The binder covers a patch of helix, strand and neighbouring loops, where charged and hydrophobic side chains lie close together. The target is a 3'(2'),5'-bisphosphate nucleotidase of the CysQ family from Caulobacteraceae, possibly just one domain of it, and the binder is a nanobody. Every structure and effect described here is computed, and none is measured.

Target: PIRVRERPADAVALVSHSISDEDALRLAARNGCTQWQGMDSSLKFCLIAEGRFDAYPRTGPTSEWDTAAGQAVLEAAGGRVLAEDGRPLAYGKPGFLNGPFSAIGA

Starting nanobody: QVQLQESGGGLVQAGGSLRLSCVASGRSISTNVMVWFRQAPGKERKFVAAILRSVTEYAESVKGRFTISRDNAKNTVHLQMNSLKPEDTAVYYCHSFDRYTKTSYWGKGTQVTVSS

Predicted starting complex, target first:
């Protein structure tokens, strides 16, 4: 079984490799992270679930099928996936489109 | 390598102001991400404000009341806190992230207490 890690003092957010410094700063800070790392891999949910990283904020569009399996894995490992309003990311939405979200370990 | 020392905390009445300073020694912080965090008793540490070069970002709960700034000649970052509320009571920590070395540094914190 995999599990999210206890959040370290120097928590790390996973962000796009192409992200601007301004956007990376905003996303990391909003998620209580002191660092960020560029990552374009589809494995971001799993890396948080395994306790390797602490947050994955996403501002760009995704489809529900892009996030459903990763969300299930992360939630089973003790994490959460939250929409911009702070509520859990929901499924069955019109067009099956997600707005911005944050995938969070502990 | 980098030592951070916060100062300027204390006891203040609600509605008052304080100015926190974070002085760095050892290395220049001019290219580092500088962040203020705070931690209230029994709560998780929370982001307050950040600055990278001239770009700033604030937690929603402090926008319009707090201003982060840097003085690179003095290797110092400030947090001007106005219109203080009891919920701003916390230990405030200065943090520096060196993007080249991927190294983080924390200060020891300064207590801010806002009484009603």
């Amino acid at each position: 079984p995999i599990r999210v890690r206890e959040r370290p003092a120097d928590a790390v957010a996973l962000v796009s490799h192409s992200i601007s410094d301004e956007d990376a700063l905003r996303l990391a800070a909003r998620n209580g992270c002191t660092q960020w790392q560029g990552m374009d891999s589809s494995l971001k949910f799993c890396l948080i679930a395994e306790g390797r990283f602490d947050a994955y904020p996403r501002t760009g569009p995704t489809s529900e099928w892009d996030t459903a399996a990763g969300q299930a894995v992360l939630e089973a490992a003790g994490g959460r996936v939250l929409a911009e309003d702070g509520r859990p990311l929901a499924y069955g939405k019109p067009g099956f489109l997600n707005g911005p979200f944050s995938a969070i370990g502990a | 390598q980098v030592q951070l020392q916060e100062s300027g905390g204390g006891l203040v009445q609600a509605g008052g102001s304080l100015r926190l300073s974070c002085v760095a020694s050892g290395r220049s912080i001019s290219t580092n991400v500088m962040v203020w965090f705070r931690q209230a008793p029994g709560k998780e540490r929370k982001f307050v404000a950040a600055i990278l070069r001239s770009v700033t970002e604030y937690a929603e709960s402090v926008k319009g009341r707090f201003t982060i700034s840097r003085d690179n000649a003095k290797n110092t970052v400030h947090l001007q806190m106005n219109s203080l509320k009891p919920e701003d009571t916390a230990v405030y920590y200065c943090h520096s992230f060196d993007r080249y070395t991927k190294t983080s540094y924390w200060g020891k914190g300064t207590q801010v207490t806002v009484s009603s």

Numbering is sequential along each chain and follows no antibody scheme. Every change is made in the binder, and each variant is compared with the template, the best design up to that point.

## Variant 1: positions 55 and 99

In this binder, Val55Arg+Arg99Asn is predicted to reduce binding sharply. Val55 in CDR2 rests against the target's Glu22, while Arg99 in CDR3 forms a salt bridge with target Asp21 and lies against target Trp36. The variant cannot be placed reliably. Asparagine lacks arginine's charge and reach, a plausible cause, though either change could be responsible.

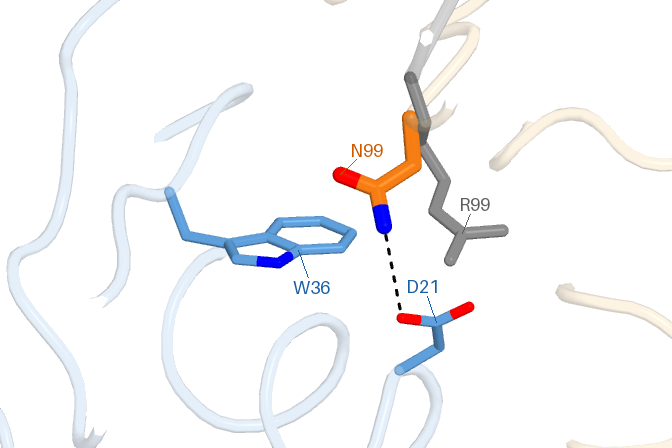
Arg99Asn beside target Asp21 and Trp36, with the old side chain gray, the new one orange and target residues blue. Each close-up shows one of several predicted models, with close polar atoms joined by dashes; a bond that most other predictions lack is treated as absent in the text.

## Variant 2: position 102

Here is the prediction for Lys102Gln: binding is up, by a large margin. Lys102 in CDR3 only grazes target Gln35, whereas the glutamine hydrogen-bonds to the backbone of target Trp36. Elsewhere, binder Val35 and Phe37 gain packing on the target's loops, and a few contacts vanish, including binder Glu57's salt bridge to target Arg30. The gain may reflect this wider resettling as much as the new bond. This variant becomes the template.

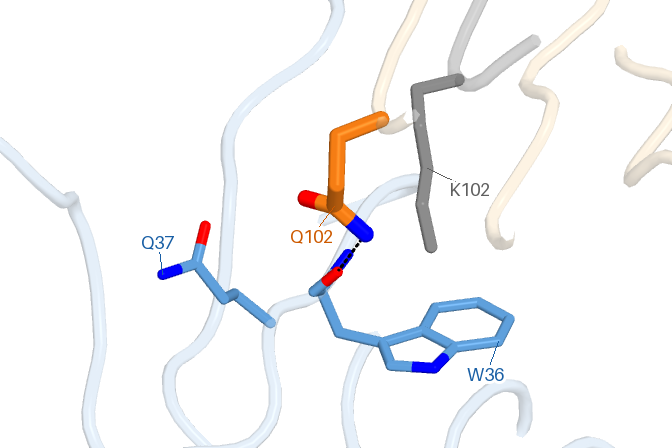
Lys102Gln with target Trp36 and Gln37.

## Variant 3: position 99

Predicted binding after Arg99Phe deteriorates severely, and no dependable pose emerges. A phenyl ring could in principle pack against target Trp36, but it cannot replace the salt bridge to target Asp21. As the only change, it shows that the template relies on this arginine, probably for its charge as well as its shape.

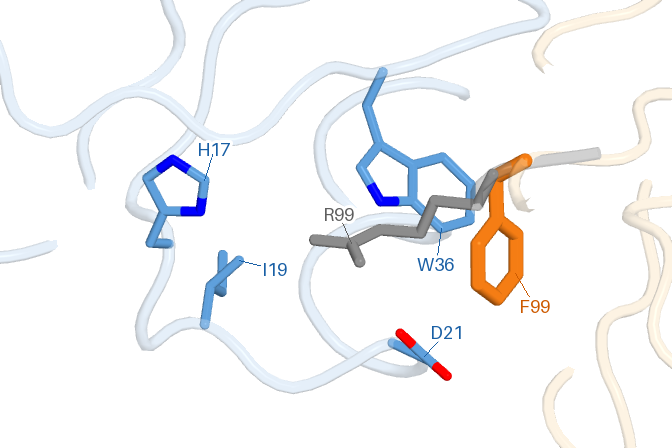
Arg99Phe with target His17, Ile19, Asp21 and Trp36.

## Variant 4: positions 97 and 104

Phe97Trp+Ser104Ala is expected to boost binding. Both sites are in CDR3. Phe97 packs against target Gln35; tryptophan keeps that contact, adds a hydrogen bond to it and reaches target Trp36. Position 104 brushes target Asp10 and Gln35 before and after, and binder Gln102 loses its backbone bond. The larger ring, with its NH donor, is the likelier source of the gain, but this pair alone cannot settle that. Both changes enter the template.

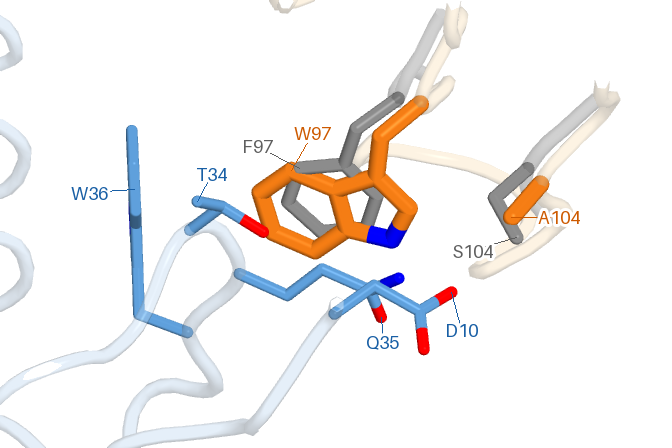
Phe97Trp+Ser104Ala with target Asp10, Thr34, Gln35 and Trp36.

## Variant 5: positions 53 and 57

The computed call for Arg53Lys+Glu57Gly is that binding is down. In CDR2, lysine preserves Arg53's salt bridge to target Asp21. Glu57 lies along the target's Leu25, Arg26 and Ala29 and pairs with the charge of Arg26, while glycine barely reaches Leu25. The lost glutamate contacts are the more obvious explanation.

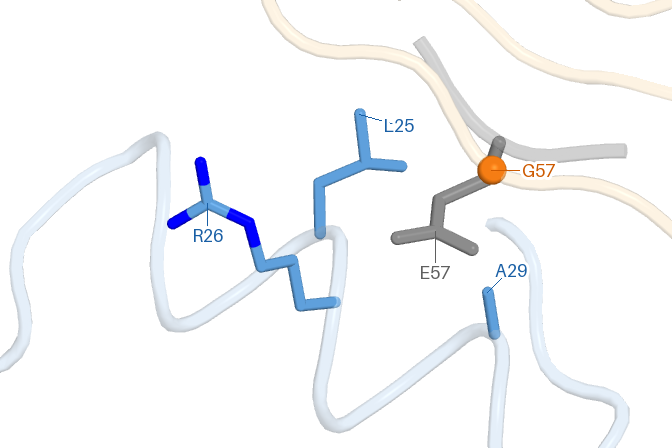
Glu57Gly with target Leu25, Arg26 and Ala29.

## Variant 6: position 52

Modelled binding after Leu52Gly falls steeply. Leu52 in CDR2 packs against target Asp21 and Trp36, spanning helix and strand, and without it the binder has no well-defined placement. Glycine presumably leaves a gap there and may also loosen the loop.

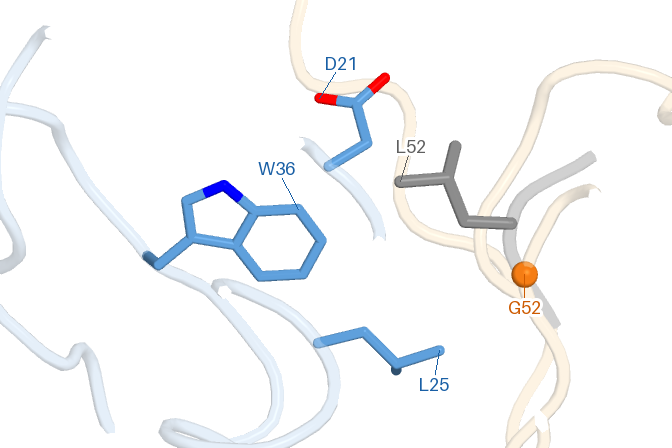
Leu52Gly with target Asp21, Leu25 and Trp36.

## Variant 7: positions 52 and 53

In this binder, Leu52His+Arg53Lys does not appreciably alter predicted binding. Histidine takes over leucine's packing on target Asp21 and Trp36, and lysine again keeps the salt bridge to Asp21. Filling the space at 52 and keeping a positive charge at 53 appear sufficient. This also strengthens the suspicion against Glu57Gly in variant 5. The template stays as it is.

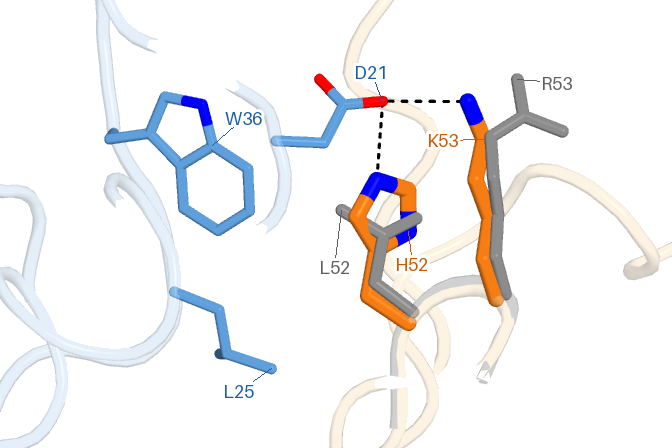
Leu52His+Arg53Lys with target Asp21, Leu25 and Trp36.

## Variant 8: position 97

Here is the prediction for Trp97Phe: binding is down. Phenylalanine still lies against target Gln35 but gives up the hydrogen bond to it and the packing on target Trp36. Because the binder's Ala104 remains, this reversal isolates the benefit of tryptophan, which likely comes from its wider surface and its donor group.

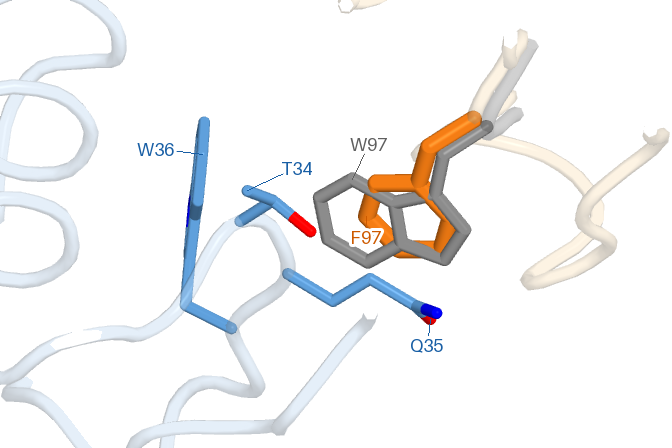
Trp97Phe with target Thr34, Gln35 and Trp36.

## Variant 9: positions 52 and 104

Predicted binding after Leu52Ala+Ala104Gly deteriorates. Alanine at 52 touches target Leu25 in place of Asp21 and Trp36, and glycine at 104 gives up alanine's light contact with the target. Binder His95 also loses its hold on target Asp10, and binder Val55 its packing on Leu25. Underfilling position 52 would agree with variant 6, although both truncations may contribute.

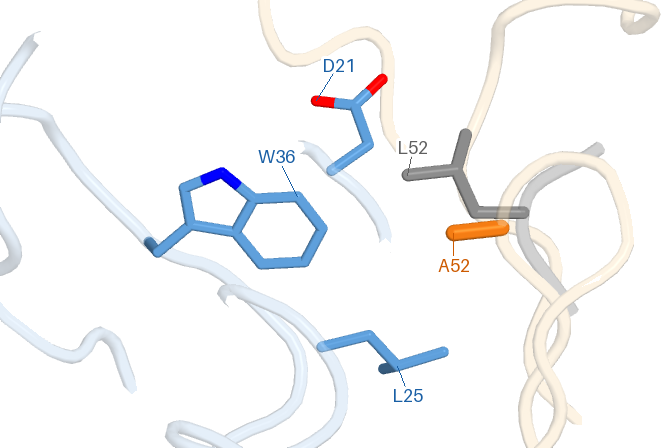
Leu52Ala with target Asp21, Leu25 and Trp36.

## Variant 10: position 56

Thr56Lys is expected to leave binding about where it is. Neither threonine nor lysine at this CDR2 position keeps a consistent contact with the target, so the added charge apparently finds no partner. Thr56 is retained.

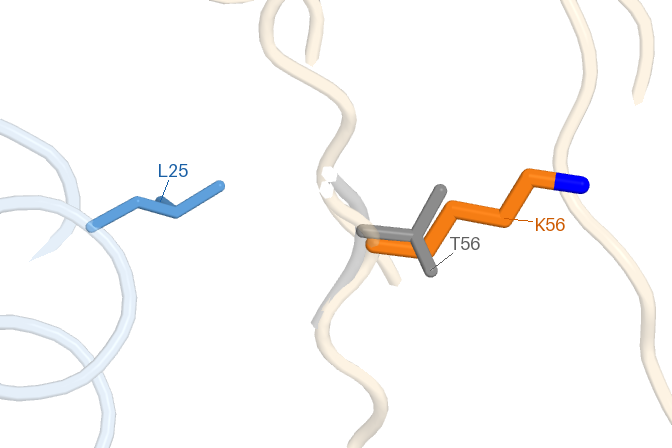
Thr56Lys with target Leu25.

## Variant 11: positions 52 and 104

The computed call for Leu52Phe+Ala104Leu is that binding is down. Phenylalanine packs on target Asp21 and Trp36 as leucine does, and leucine at 104 turns a glancing contact into packing on target Gln35. The contacts do not explain the decline. Crowding at either site is possible.

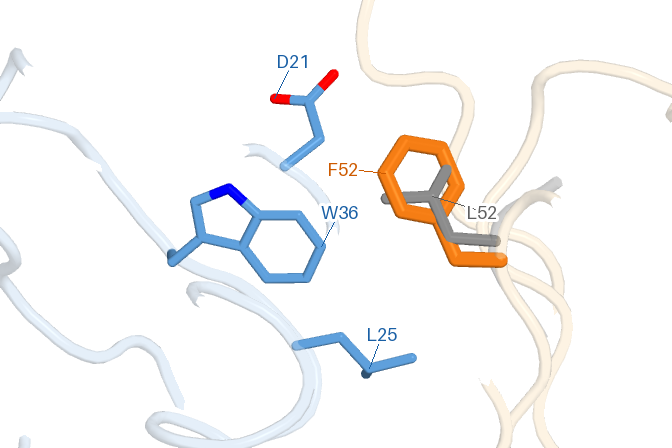
Leu52Phe with target Asp21, Leu25 and Trp36.

## Variant 12: positions 55 and 95

Modelled binding after Val55His+His95Asn remains comparable. Histidine at 55 packs on target Glu22 and Leu25, like valine. In CDR3, His95 packs against and hydrogen-bonds to target Asp10, which asparagine only skims, while binder Ala50 gains contact with Leu25. The bond to Asp10 seems dispensable here, unless other effects offset its loss. Neither change is kept.

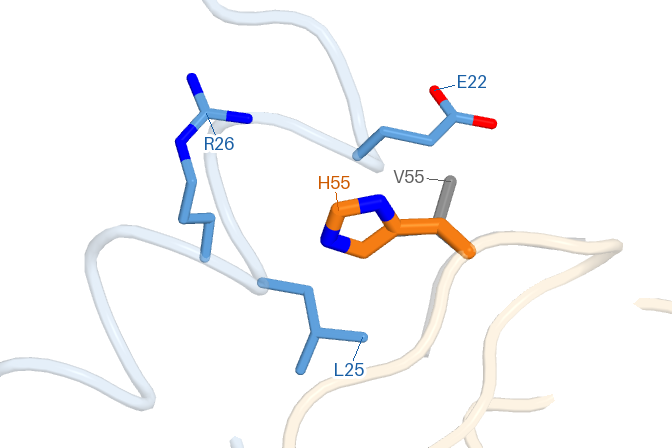
Val55His with target Glu22, Leu25 and Arg26.

## Variant 13: positions 33 and 104

In this binder, Val33Thr+Ala104Phe is predicted to reduce binding greatly, leaving the pose uncertain. Val33 in CDR1 packs on target Trp36, and threonine brings a hydroxyl to that nonpolar contact. Phenylalanine puts a large ring where alanine only brushes target Asp10 and Gln35. Either could be disruptive, and their effects cannot be separated.

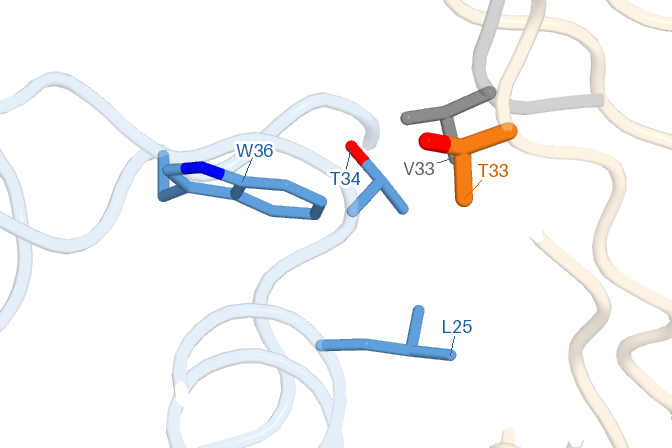
Val33Thr with target Leu25, Thr34 and Trp36.

## Variant 14: positions 35 and 99

Here is the prediction for Val35Glu+Arg99Leu: binding is far down, with no trustworthy pose. Binder Val35 in CDR1 packs on target Thr34, so glutamate may bury a charge near target Asp10. Leucine at 99 cannot form arginine's salt bridge to target Asp21. The result fits the earlier losses of Arg99 and therefore says little about position 35 alone.

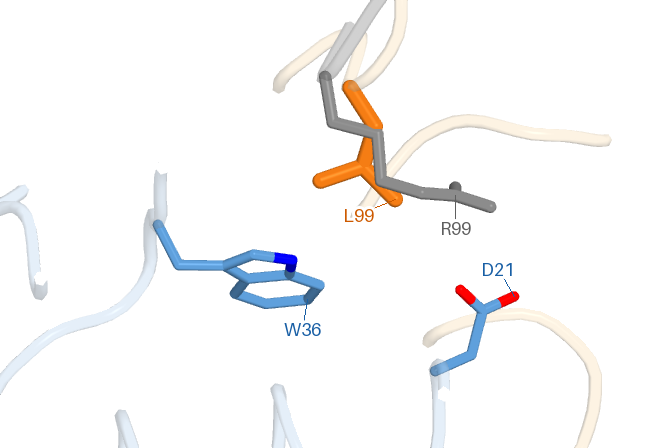
Arg99Leu with target Asp21 and Trp36, the variant laid onto the earlier design's pose.

## Variant 15: position 55

Predicted binding after Val55Thr remains comparable. Threonine has nearly the same shape as valine and keeps the packing on target Glu22 and Leu25. Together with the histidine result, this suggests that the site tolerates some polarity. The template keeps valine.

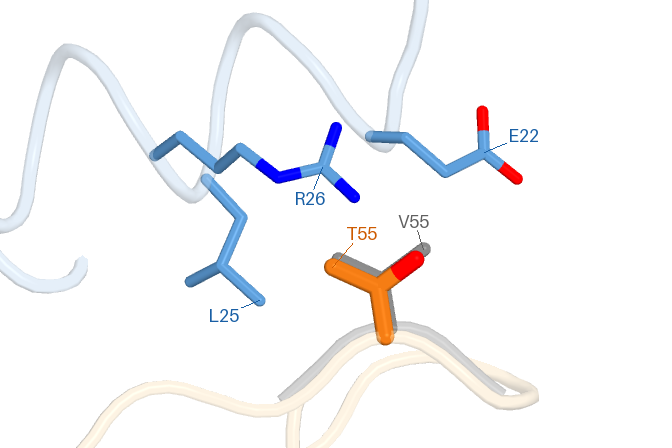
Val55Thr with target Glu22, Leu25 and Arg26.

## Variant 16: position 102

Gln102Lys is not expected to alter binding much. Glutamine only grazes target Trp36 and Gln37 in this template, and lysine grazes Gln37. The large advantage of glutamine in variant 2 thus seems to depend on its surroundings: its backbone bond disappeared when Trp97 and Ala104 arrived. Gln102 stays.

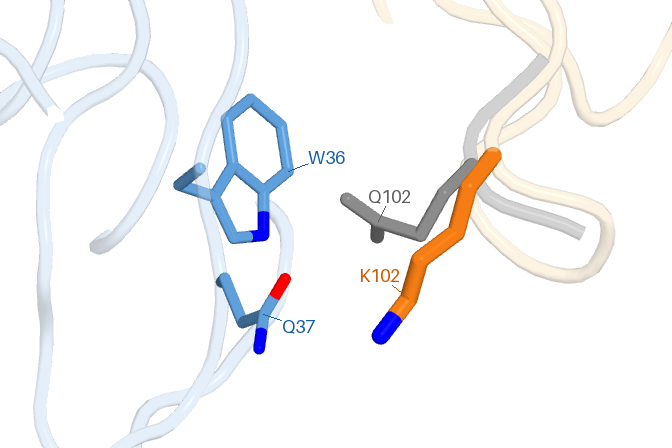
Gln102Lys with target Trp36 and Gln37.

## The resulting design

The best design is variant 4, which carries Phe97Trp+Lys102Gln+Ser104Ala. It is predicted to bind far better than the starting nanobody, and its interface is modelled with confidence.

Final nanobody: QVQLQESGGGLVQAGGSLRLSCVASGRSISTNVMVWFRQAPGKERKFVAAILRSVTEYAESVKGRFTISRDNAKNTVHLQMNSLKPEDTAVYYCHSWDRYTQTAYWGKGTQVTVSS

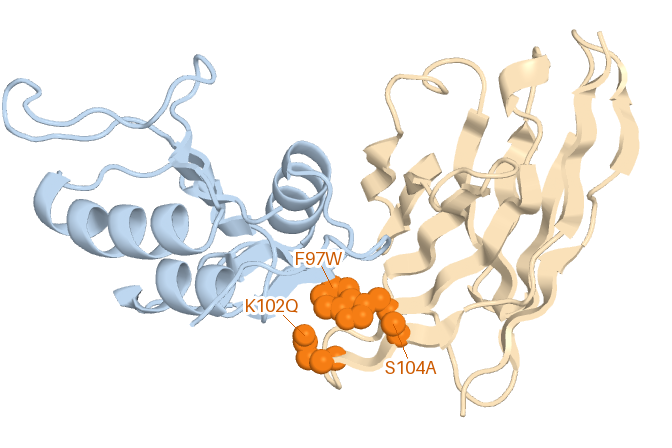
The final complex, with the target pale blue, the binder pale orange and side chains that differ from the start as orange spheres.

## What this target wants

The predictions favor a binder built around the target's Asp21, Gln35 and Trp36. Binder position 99 calls for arginine, which pairs with Asp21 while lying against Trp36. Position 97 prefers tryptophan to phenylalanine, and position 52 suits a medium-sized side chain, leucine or possibly histidine. On the helix, the models support a positive residue at 53 facing Asp21 and, less directly, glutamate at 57 facing target Arg26.

Binder Val33 and Val35 are best left nonpolar and position 104 small, as alanine or serine, although that evidence comes from paired changes. Framework Phe37, Arg45, Phe47 and Trp106 cover the target's loops at Ala9, Asp10 and Thr34 and remain untested. Positions 55, 56 and 95 allow some latitude, as does 102 once Trp97 and Ala104 are present.

The predictions argue most strongly against replacing Arg99 or emptying position 52. Stripping the side chain from 57 and adding bulk at 104 also accompany weaker predicted binding.